# Shaping an antibody interface around a lipoprotein phenylalanine

A phenylalanine on a loop of the target, a lipoprotein from Alphaproteobacteria, lay between the heavy and light chains of an antibody Fv. Neighbouring strands and helices completed the site. Everything said here about structures and binding outcomes was computed, not measured.

Target sequence: MADAASAAGAQMPEAGDEAPFDPKYQGIETRLLDGDLVSFNVRMRGARTGEDVSRYAECAAAQYTLIRGYGFARHVRTKVAETGGLWQADAVYTISESLPKGFKTIDAEVTTAACVESGIPTV

Starting Fv: VH: QVQLVQSGAEVKKPGASVKVSCKASGYNFLDYWIEWVRQAPRQGLEWMGEILPSRGITRLNQKFKDRVTMTRDTSTSTVYMELSSLRSEDTAVYYCARSGVGIPAAYWGQGTLVTVSS VL: DIVMTQTPLSLSVTPGQPASISCRSSQSVVDEFGLTQLYWYLHKPGQPPQLLIYEMSNRFSGVPDRFSGSGSGTDFTLKISRVEAEDVGVYYCMQAVELPATFGGGTKVEIK

Predicted starting complex, target first:
Amino acid sequence: MADAASAAGAQMPEAGDEAPFDPKYQGIETRLLDGDLVSFNVRMRGARTGEDVSRYAECAAAQYTLIRGYGFARHVRTKVAETGGLWQADAVYTISESLPKGFKTIDAEVTTAACVESGIPTV
Amino acid sequence: QVQLVQSGAEVKKPGASVKVSCKASGYNFLDYWIEWVRQAPRQGLEWMGEILPSRGITRLNQKFKDRVTMTRDTSTSTVYMELSSLRSEDTAVYYCARSGVGIPAAYWGQGTLVTVSS
Amino acid sequence: DIVMTQTPLSLSVTPGQPASISCRSSQSVVDEFGLTQLYWYLHKPGQPPQLLIYEMSNRFSGVPDRFSGSGSGTDFTLKISRVEAEDVGVYYCMQAVELPATFGGGTKVEIK
Repeated sequence: MADAASAAGAQMPEAGDEAPFDPKYQGIETRLLDGDLVSFNVRMRGARTGEDVSRYAECAAAQYTLIRGYGFARHVRTKVAETGGLWQADAVYTISESLPKGFKTIDAEVTTAACVESGIPTV
Repeated sequence: QVQLVQSGAEVKKPGASVKVSCKASGYNFLDYWIEWVRQAPRQGLEWMGEILPSRGITRLNQKFKDRVTMTRDTSTSTVYMELSSLRSEDTAVYYCARSGVGIPAAYWGQGTLVTVSS
Repeated sequence: DIVMTQTPLSLSVTPGQPASISCRSSQSVVDEFGLTQLYWYLHKPGQPPQLLIYEMSNRFSGVPDRFSGSGSGTDFTLKISRVEAEDVGVYYCMQAVELPATFGGGTKVEIK
């Protein structure tokens, strides 16, 4: 969604984005790390920006949080790479029963539902 | 296409209250925190607090805790910030902003000028 | 609250020349995972603030590569390698390591 903010006040004569958004989600790898950290490695094609692949990883984190019987996750970091049209995100989250202090928290139930509604796989 | 459209400018007297709205579109309203940030004339930005629309959970800057209320209406995809006991130093432009994926305050509304004068 | 101090208060830059903006925090803005929760925003005239840099050095989507961020746990720099007319506005750093988030006082960038 960053494209909308970056395009404010700009002239857009070319229609380079006229093709419909057609993401191809290509899998989730989940790994437990030290402590309460969980890593989500996801791959996709057709992302518009890194935010699309970061969102894919966030969807994975939300569902995993629910699978573990917890309600909330807090984002730690996401590294994004793109090579030849293949987007990859390596995201790390913590999961918890109660709302964590600080920024960057998600409600796993809500986020999972939003991901499903948007057609983003969670497993 | 994330859009945050805020209510119009307001003029208030000291001691009154103001309630600013922020209507969200282009994404799942329930899923992202919305934050409120203000800017007084000739001053910088000041974070006021945030709300998670799905549960109505708020986290407020203690500077405003007793005077600010943040609410939402899920049926209209709208959040509200109400500031009471207004003072002249509350004159400011008030912005709502939505988080991004793992990023605070990534997408901003157009701002609402609130003028407090006697 | 963490105090964020920016210098200079203003810059007047010839187009095409570099600009450098400093931000200093009163305490570390590195979180328990070793990540620097430092953000840069640009507030252009007549527009709302826009995010430029997240987590100290990452450009947000759509931000030109002439913008770069760097720093340490308390000292941070935003650089614009070649200032353009569209870069005019007030730049703010922000920490988000703890509540409440706090902003620097701003650095106004103008074109000579």

Residues are numbered sequentially along each chain. That phenylalanine, target F103, was surrounded by heavy-chain W47 and E50 and light-chain A96, L99 and A101. Each candidate was built from and compared with the template, meaning the best design up to that point.

## 1. Heavy-chain R55Y with light-chain L35V

Predicted affinity rose with heavy-chain R55Y and light-chain L35V. In CDR-H2, tyrosine replaced arginine's salt bridge to target D107 with a hydrogen bond. In CDR-L1, the shorter valine still touched target V76 but no longer reached R77. The backbones of heavy-chain V101 and G102 also gained hydrogen bonds to target E51 and K104, respectively. This comparison could not separate the mutations, and both entered the template.

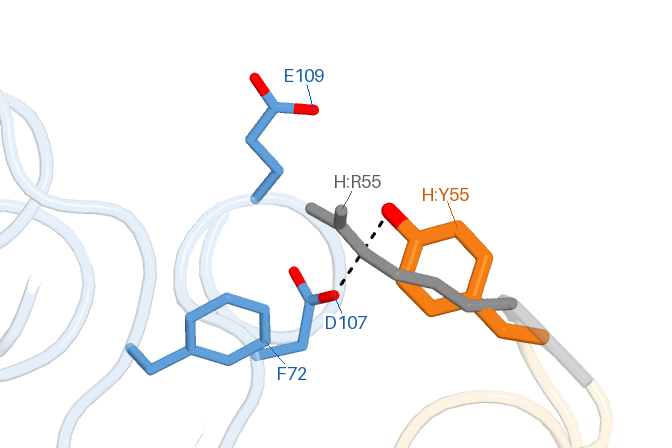
Heavy-chain R55Y is shown with the old side chain in gray, the new in orange, and target F72, D107 and E109 in blue. These views use one predicted model apiece and draw its polar contacts as dashes; the discussion ignores those that don't recur across predictions.

## 2. Light-chain F33N

Light-chain F33N came out far behind in the prediction. The CDR-L1 phenylalanine had rested against L37, V76 and T94 on the target's strands, whereas asparagine reached only V76. A small polar amide was probably poor cover for this largely nonpolar patch.

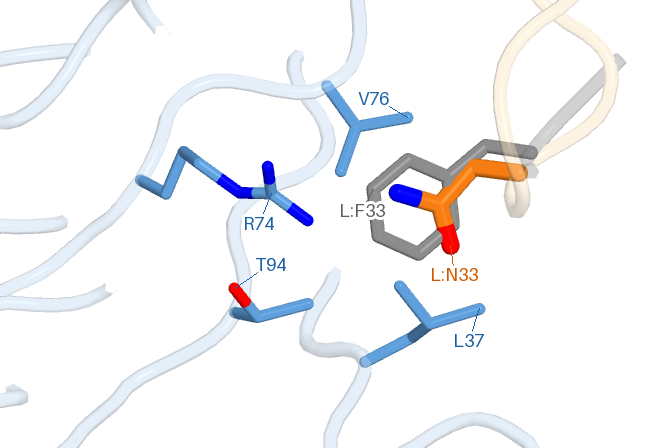
Light-chain F33N is shown with target L37, R74, V76 and T94.

## 3. Heavy-chain P104V

Heavy-chain P104V was predicted to stabilize the complex and was carried forward. Proline in CDR-H3 had only grazed target F103, while valine pressed against both F103 and K104, suggesting that its branched side chain filled the space better. Elsewhere, light-chain L99 gained contact with target G102, and light-chain F60 lost contact with target E51.

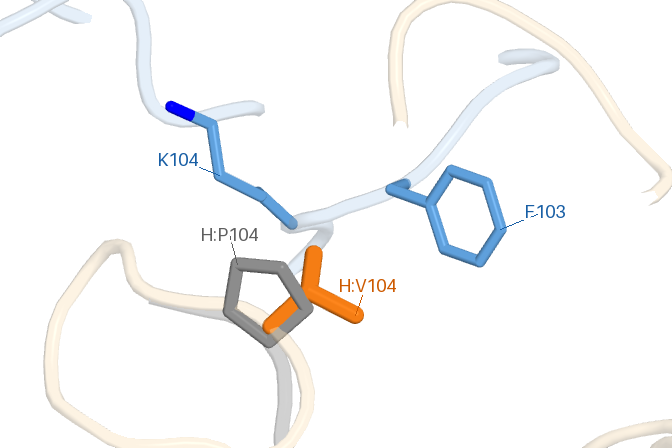
Heavy-chain P104V appears beside target F103 and K104.

## 4. Heavy-chain G102Q with light-chain F33I

With heavy-chain G102Q and light-chain F33I, predicted affinity fell steeply. The candidate could not be placed reliably on the target. Glutamine may have disturbed the CDR-H3 backbone where glycine had bonded to target K104, or isoleucine may have fitted the strand patch less well than the aromatic ring.

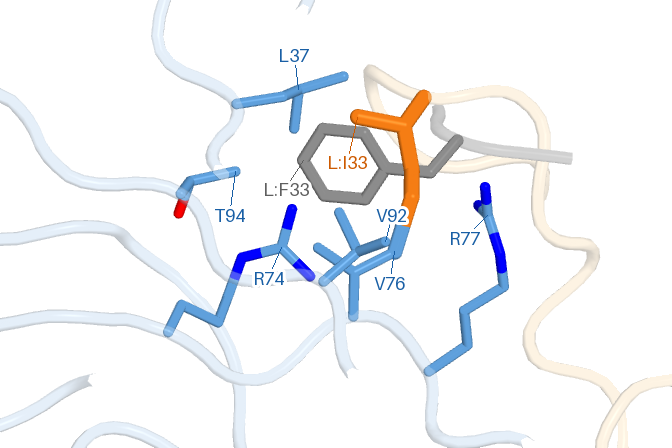
Light-chain F33I is drawn with target L37, R74, V76, R77, V92 and T94.

## 5. Heavy-chain Y55R

The reversion heavy-chain Y55R left predicted affinity essentially unchanged, and the template kept tyrosine. By this stage tyrosine made only marginal contact with target D107. Arginine restored the salt bridge, and the binding orientation shifted. The tie hinted that light-chain L35V had supplied the gain in candidate 1, although the background had since changed.

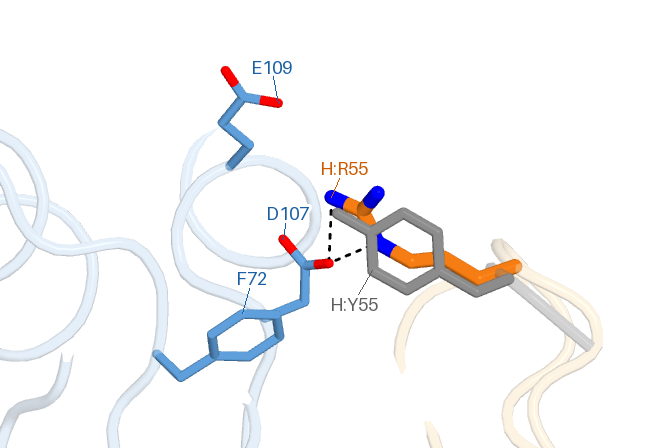
Heavy-chain Y55R is shown near target F72, D107 and E109.

## 6. Heavy-chain Y32D

Heavy-chain Y32D was predicted to destabilize the complex. This CDR-H1 position exchanged a hydrogen bond to target R55 for a salt bridge, but brought negative charge close to target E58. The Fv shifted, and heavy-chain D31 lost its own bridge to target R55. The aspartate thus seemed to displace an existing ion pair while adding repulsion.

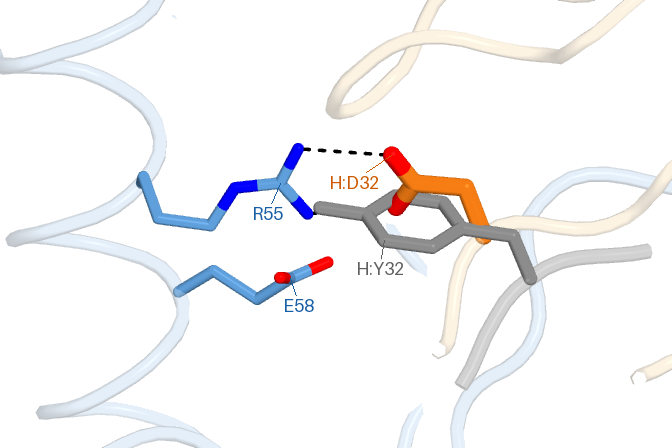
Heavy-chain Y32D appears with target R55 and E58.

## 7. Heavy-chain R59L

Predicted affinity dropped sharply with heavy-chain R59L. The CDR-H2 arginine had hydrogen-bonded to the backbone of target P100 and G102, just before F103. No trustworthy bound structure emerged, but a leucine side chain cannot donate hydrogen bonds, so a hold on this loop was probably lost.

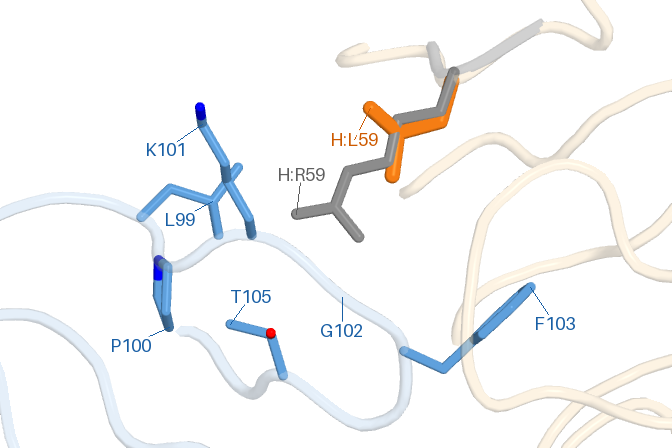
Heavy-chain R59L is overlaid on the template's pose with target L99 through F103 and T105.

## 8. Heavy-chain D31E/S54R

Heavy-chain D31E/S54R came out behind in the prediction. In CDR-H1, glutamate kept the bonds to target R55 and T111 and stayed near the like-charged E58, while exchanging contact with A114 for V110. In CDR-H2, arginine retained contact with target V110 and added a salt bridge to E109. Heavy-chain Y32 also gained a hydrogen bond to target E58. These contacts did not explain the decline.

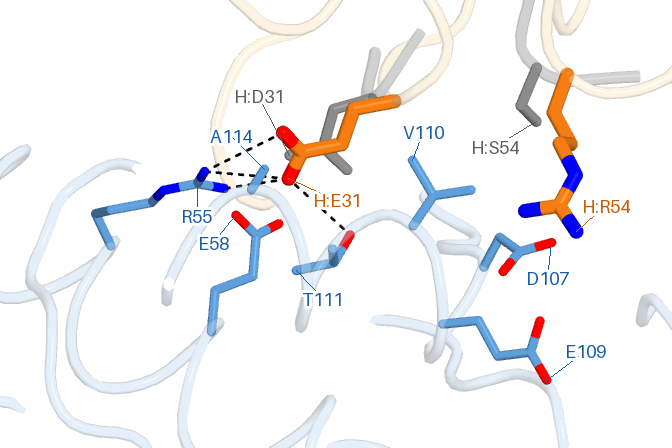
Heavy-chain D31E/S54R is drawn with target R55, E58, D107, E109, V110, T111 and A114.

## 9. Heavy-chain R59L with light-chain S61H

Together, heavy-chain R59L and light-chain S61H were predicted to destabilize the complex greatly. Leucine touched target G102 without replacing arginine's hydrogen bonds, while histidine in CDR-L2 lay against target T49 as serine had. The Fv moved, and heavy-chain V101 lost its backbone bond to target E51. Judging from candidate 7, R59L alone could have accounted for the loss.

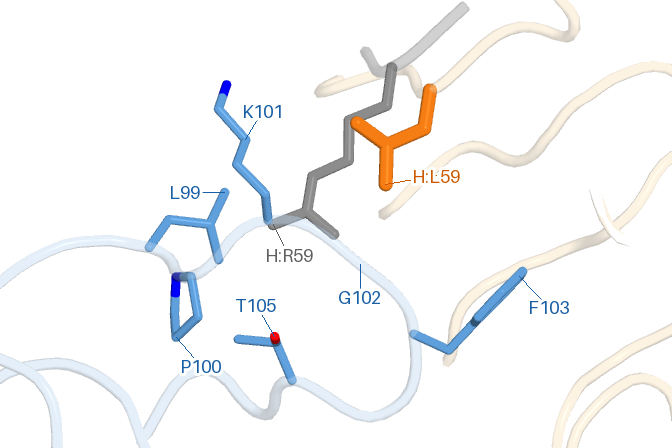
Heavy-chain R59L is shown beside target L99 through F103 and T105.

## 10. Heavy-chain W33L

Heavy-chain W33L caused a large fall in predicted affinity. The CDR-H1 tryptophan had hydrogen-bonded to the backbone of target T105, whereas leucine merely brushed K104 and T105. Heavy-chain E50 also lost contact with target F103. The indole probably supplied both a donor and bulk that supported neighbouring contacts.

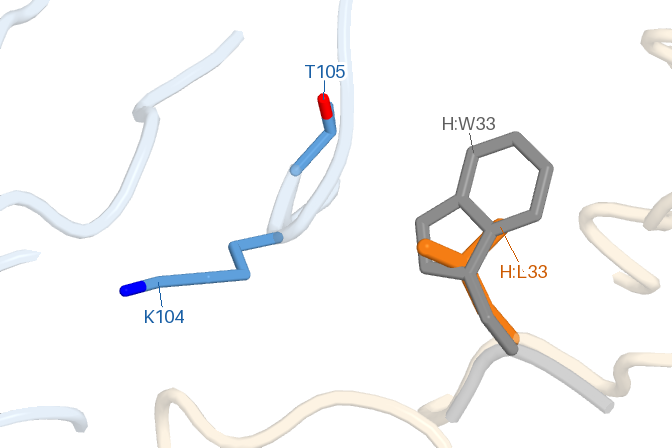
Heavy-chain W33L appears with target K104 and T105.

## 11. Heavy-chain Y55L with light-chain A96D

The prediction put heavy-chain Y55L with light-chain A96D far behind the template, and the binding geometry was uncertain. Tyrosine had scarcely met target D107, while the CDR-L3 alanine had lain against target F103. Burying a charge beside that ring was a plausible cause, though neither mutation was tested alone.

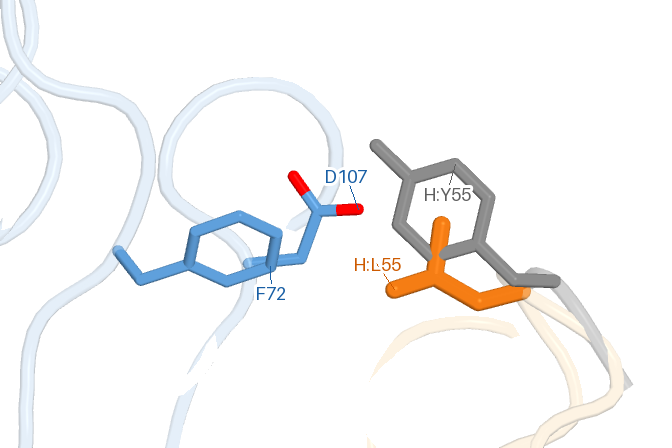
Heavy-chain Y55L is overlaid on the template's pose with target F72 and D107.

## 12. Heavy-chain R59G with light-chain Y39R

Combining heavy-chain R59G with light-chain Y39R lowered predicted affinity severely and gave no dependable model of the complex. Glycine removed the side chain that had bonded to the target loop. The new CDR-L1 arginine may also have repelled target K104, which tyrosine had lightly touched, but its share was unknown.

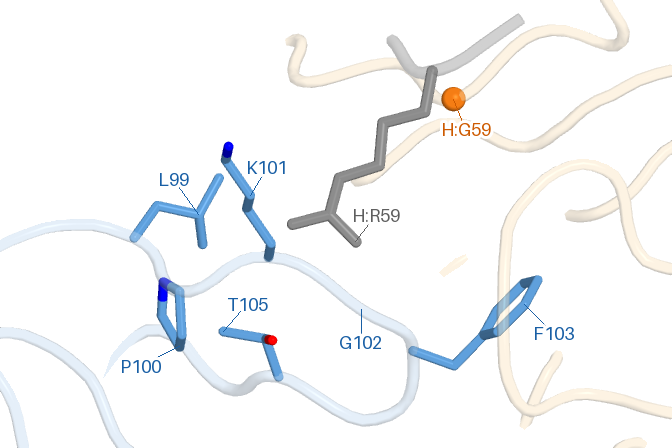
Heavy-chain R59G is overlaid on the template's pose with target L99 through F103 and T105.

## 13. Heavy-chain N28G

Heavy-chain N28G came out ahead in the prediction and joined the template. Asparagine had touched target A114 and hydrogen-bonded to E117, yet glycine made no lasting contact. The contacts offered no explanation, although glycine may have eased the conformation of CDR-H1.

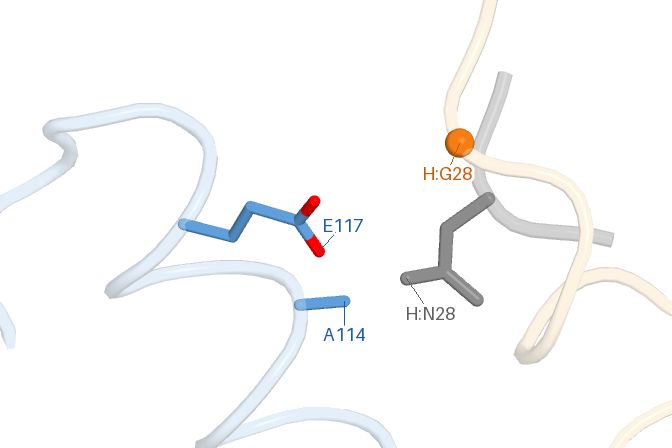
Heavy-chain N28G is shown with target A114 and E117.

## 14. Light-chain F33S/Q37W

Light-chain F33S/Q37W was predicted to destabilize the complex strongly, and its placement was unresolved. Serine removed the ring covering target L37, V76 and T94. Tryptophan, also in CDR-L1, added bulk where glutamine had skimmed target K104. Either could have contributed.

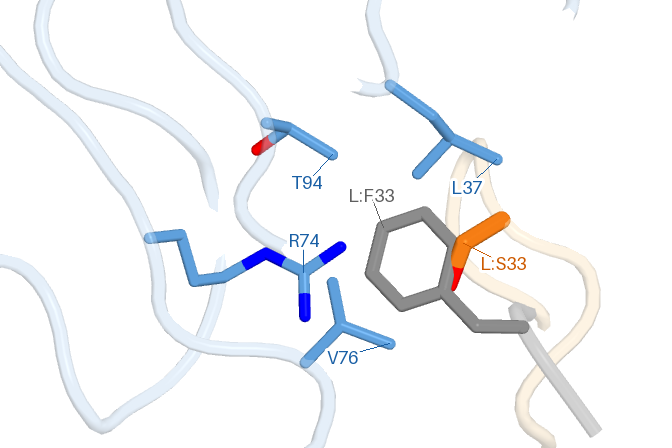
Light-chain F33S is drawn with target L37, R74, V76 and T94.

## What the target wants from a binder

Candidate 13 was the best overall, far ahead of the starting Fv in the prediction. It carried heavy-chain N28G/R55Y/P104V and light-chain L35V.

Final Fv: VH: QVQLVQSGAEVKKPGASVKVSCKASGYGFLDYWIEWVRQAPRQGLEWMGEILPSYGITRLNQKFKDRVTMTRDTSTSTVYMELSSLRSEDTAVYYCARSGVGIVAAYWGQGTLVTVSS VL: DIVMTQTPLSLSVTPGQPASISCRSSQSVVDEFGVTQLYWYLHKPGQPPQLLIYEMSNRFSGVPDRFSGSGSGTDFTLKISRVEAEDVGVYYCMQAVELPATFGGGTKVEIK

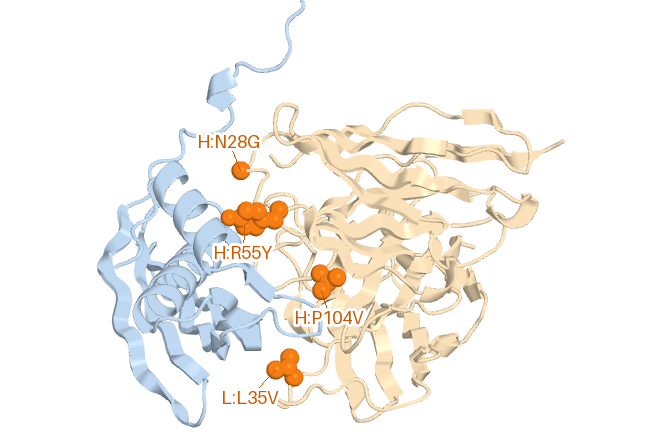
The final complex is shown with the target in pale blue, the binder in pale orange, and side chains that differ from the start as orange spheres.

The predictions favored close nonpolar packing around target F103, including heavy-chain V104 and light-chain A96. They also favored hydrogen-bond donors facing the nearby target backbone, supplied by heavy-chain R59 and W33, and an aromatic ring at light-chain 33 over target L37, V76 and T94. Glycine was preferred to asparagine at heavy-chain 28, while heavy-chain 55 accepted tyrosine or arginine.

They disfavored removing those donors or that ring, adding a further acid near target E58 and, less certainly, placing an aspartate against target F103. An added salt bridge was no guarantee of higher predicted affinity.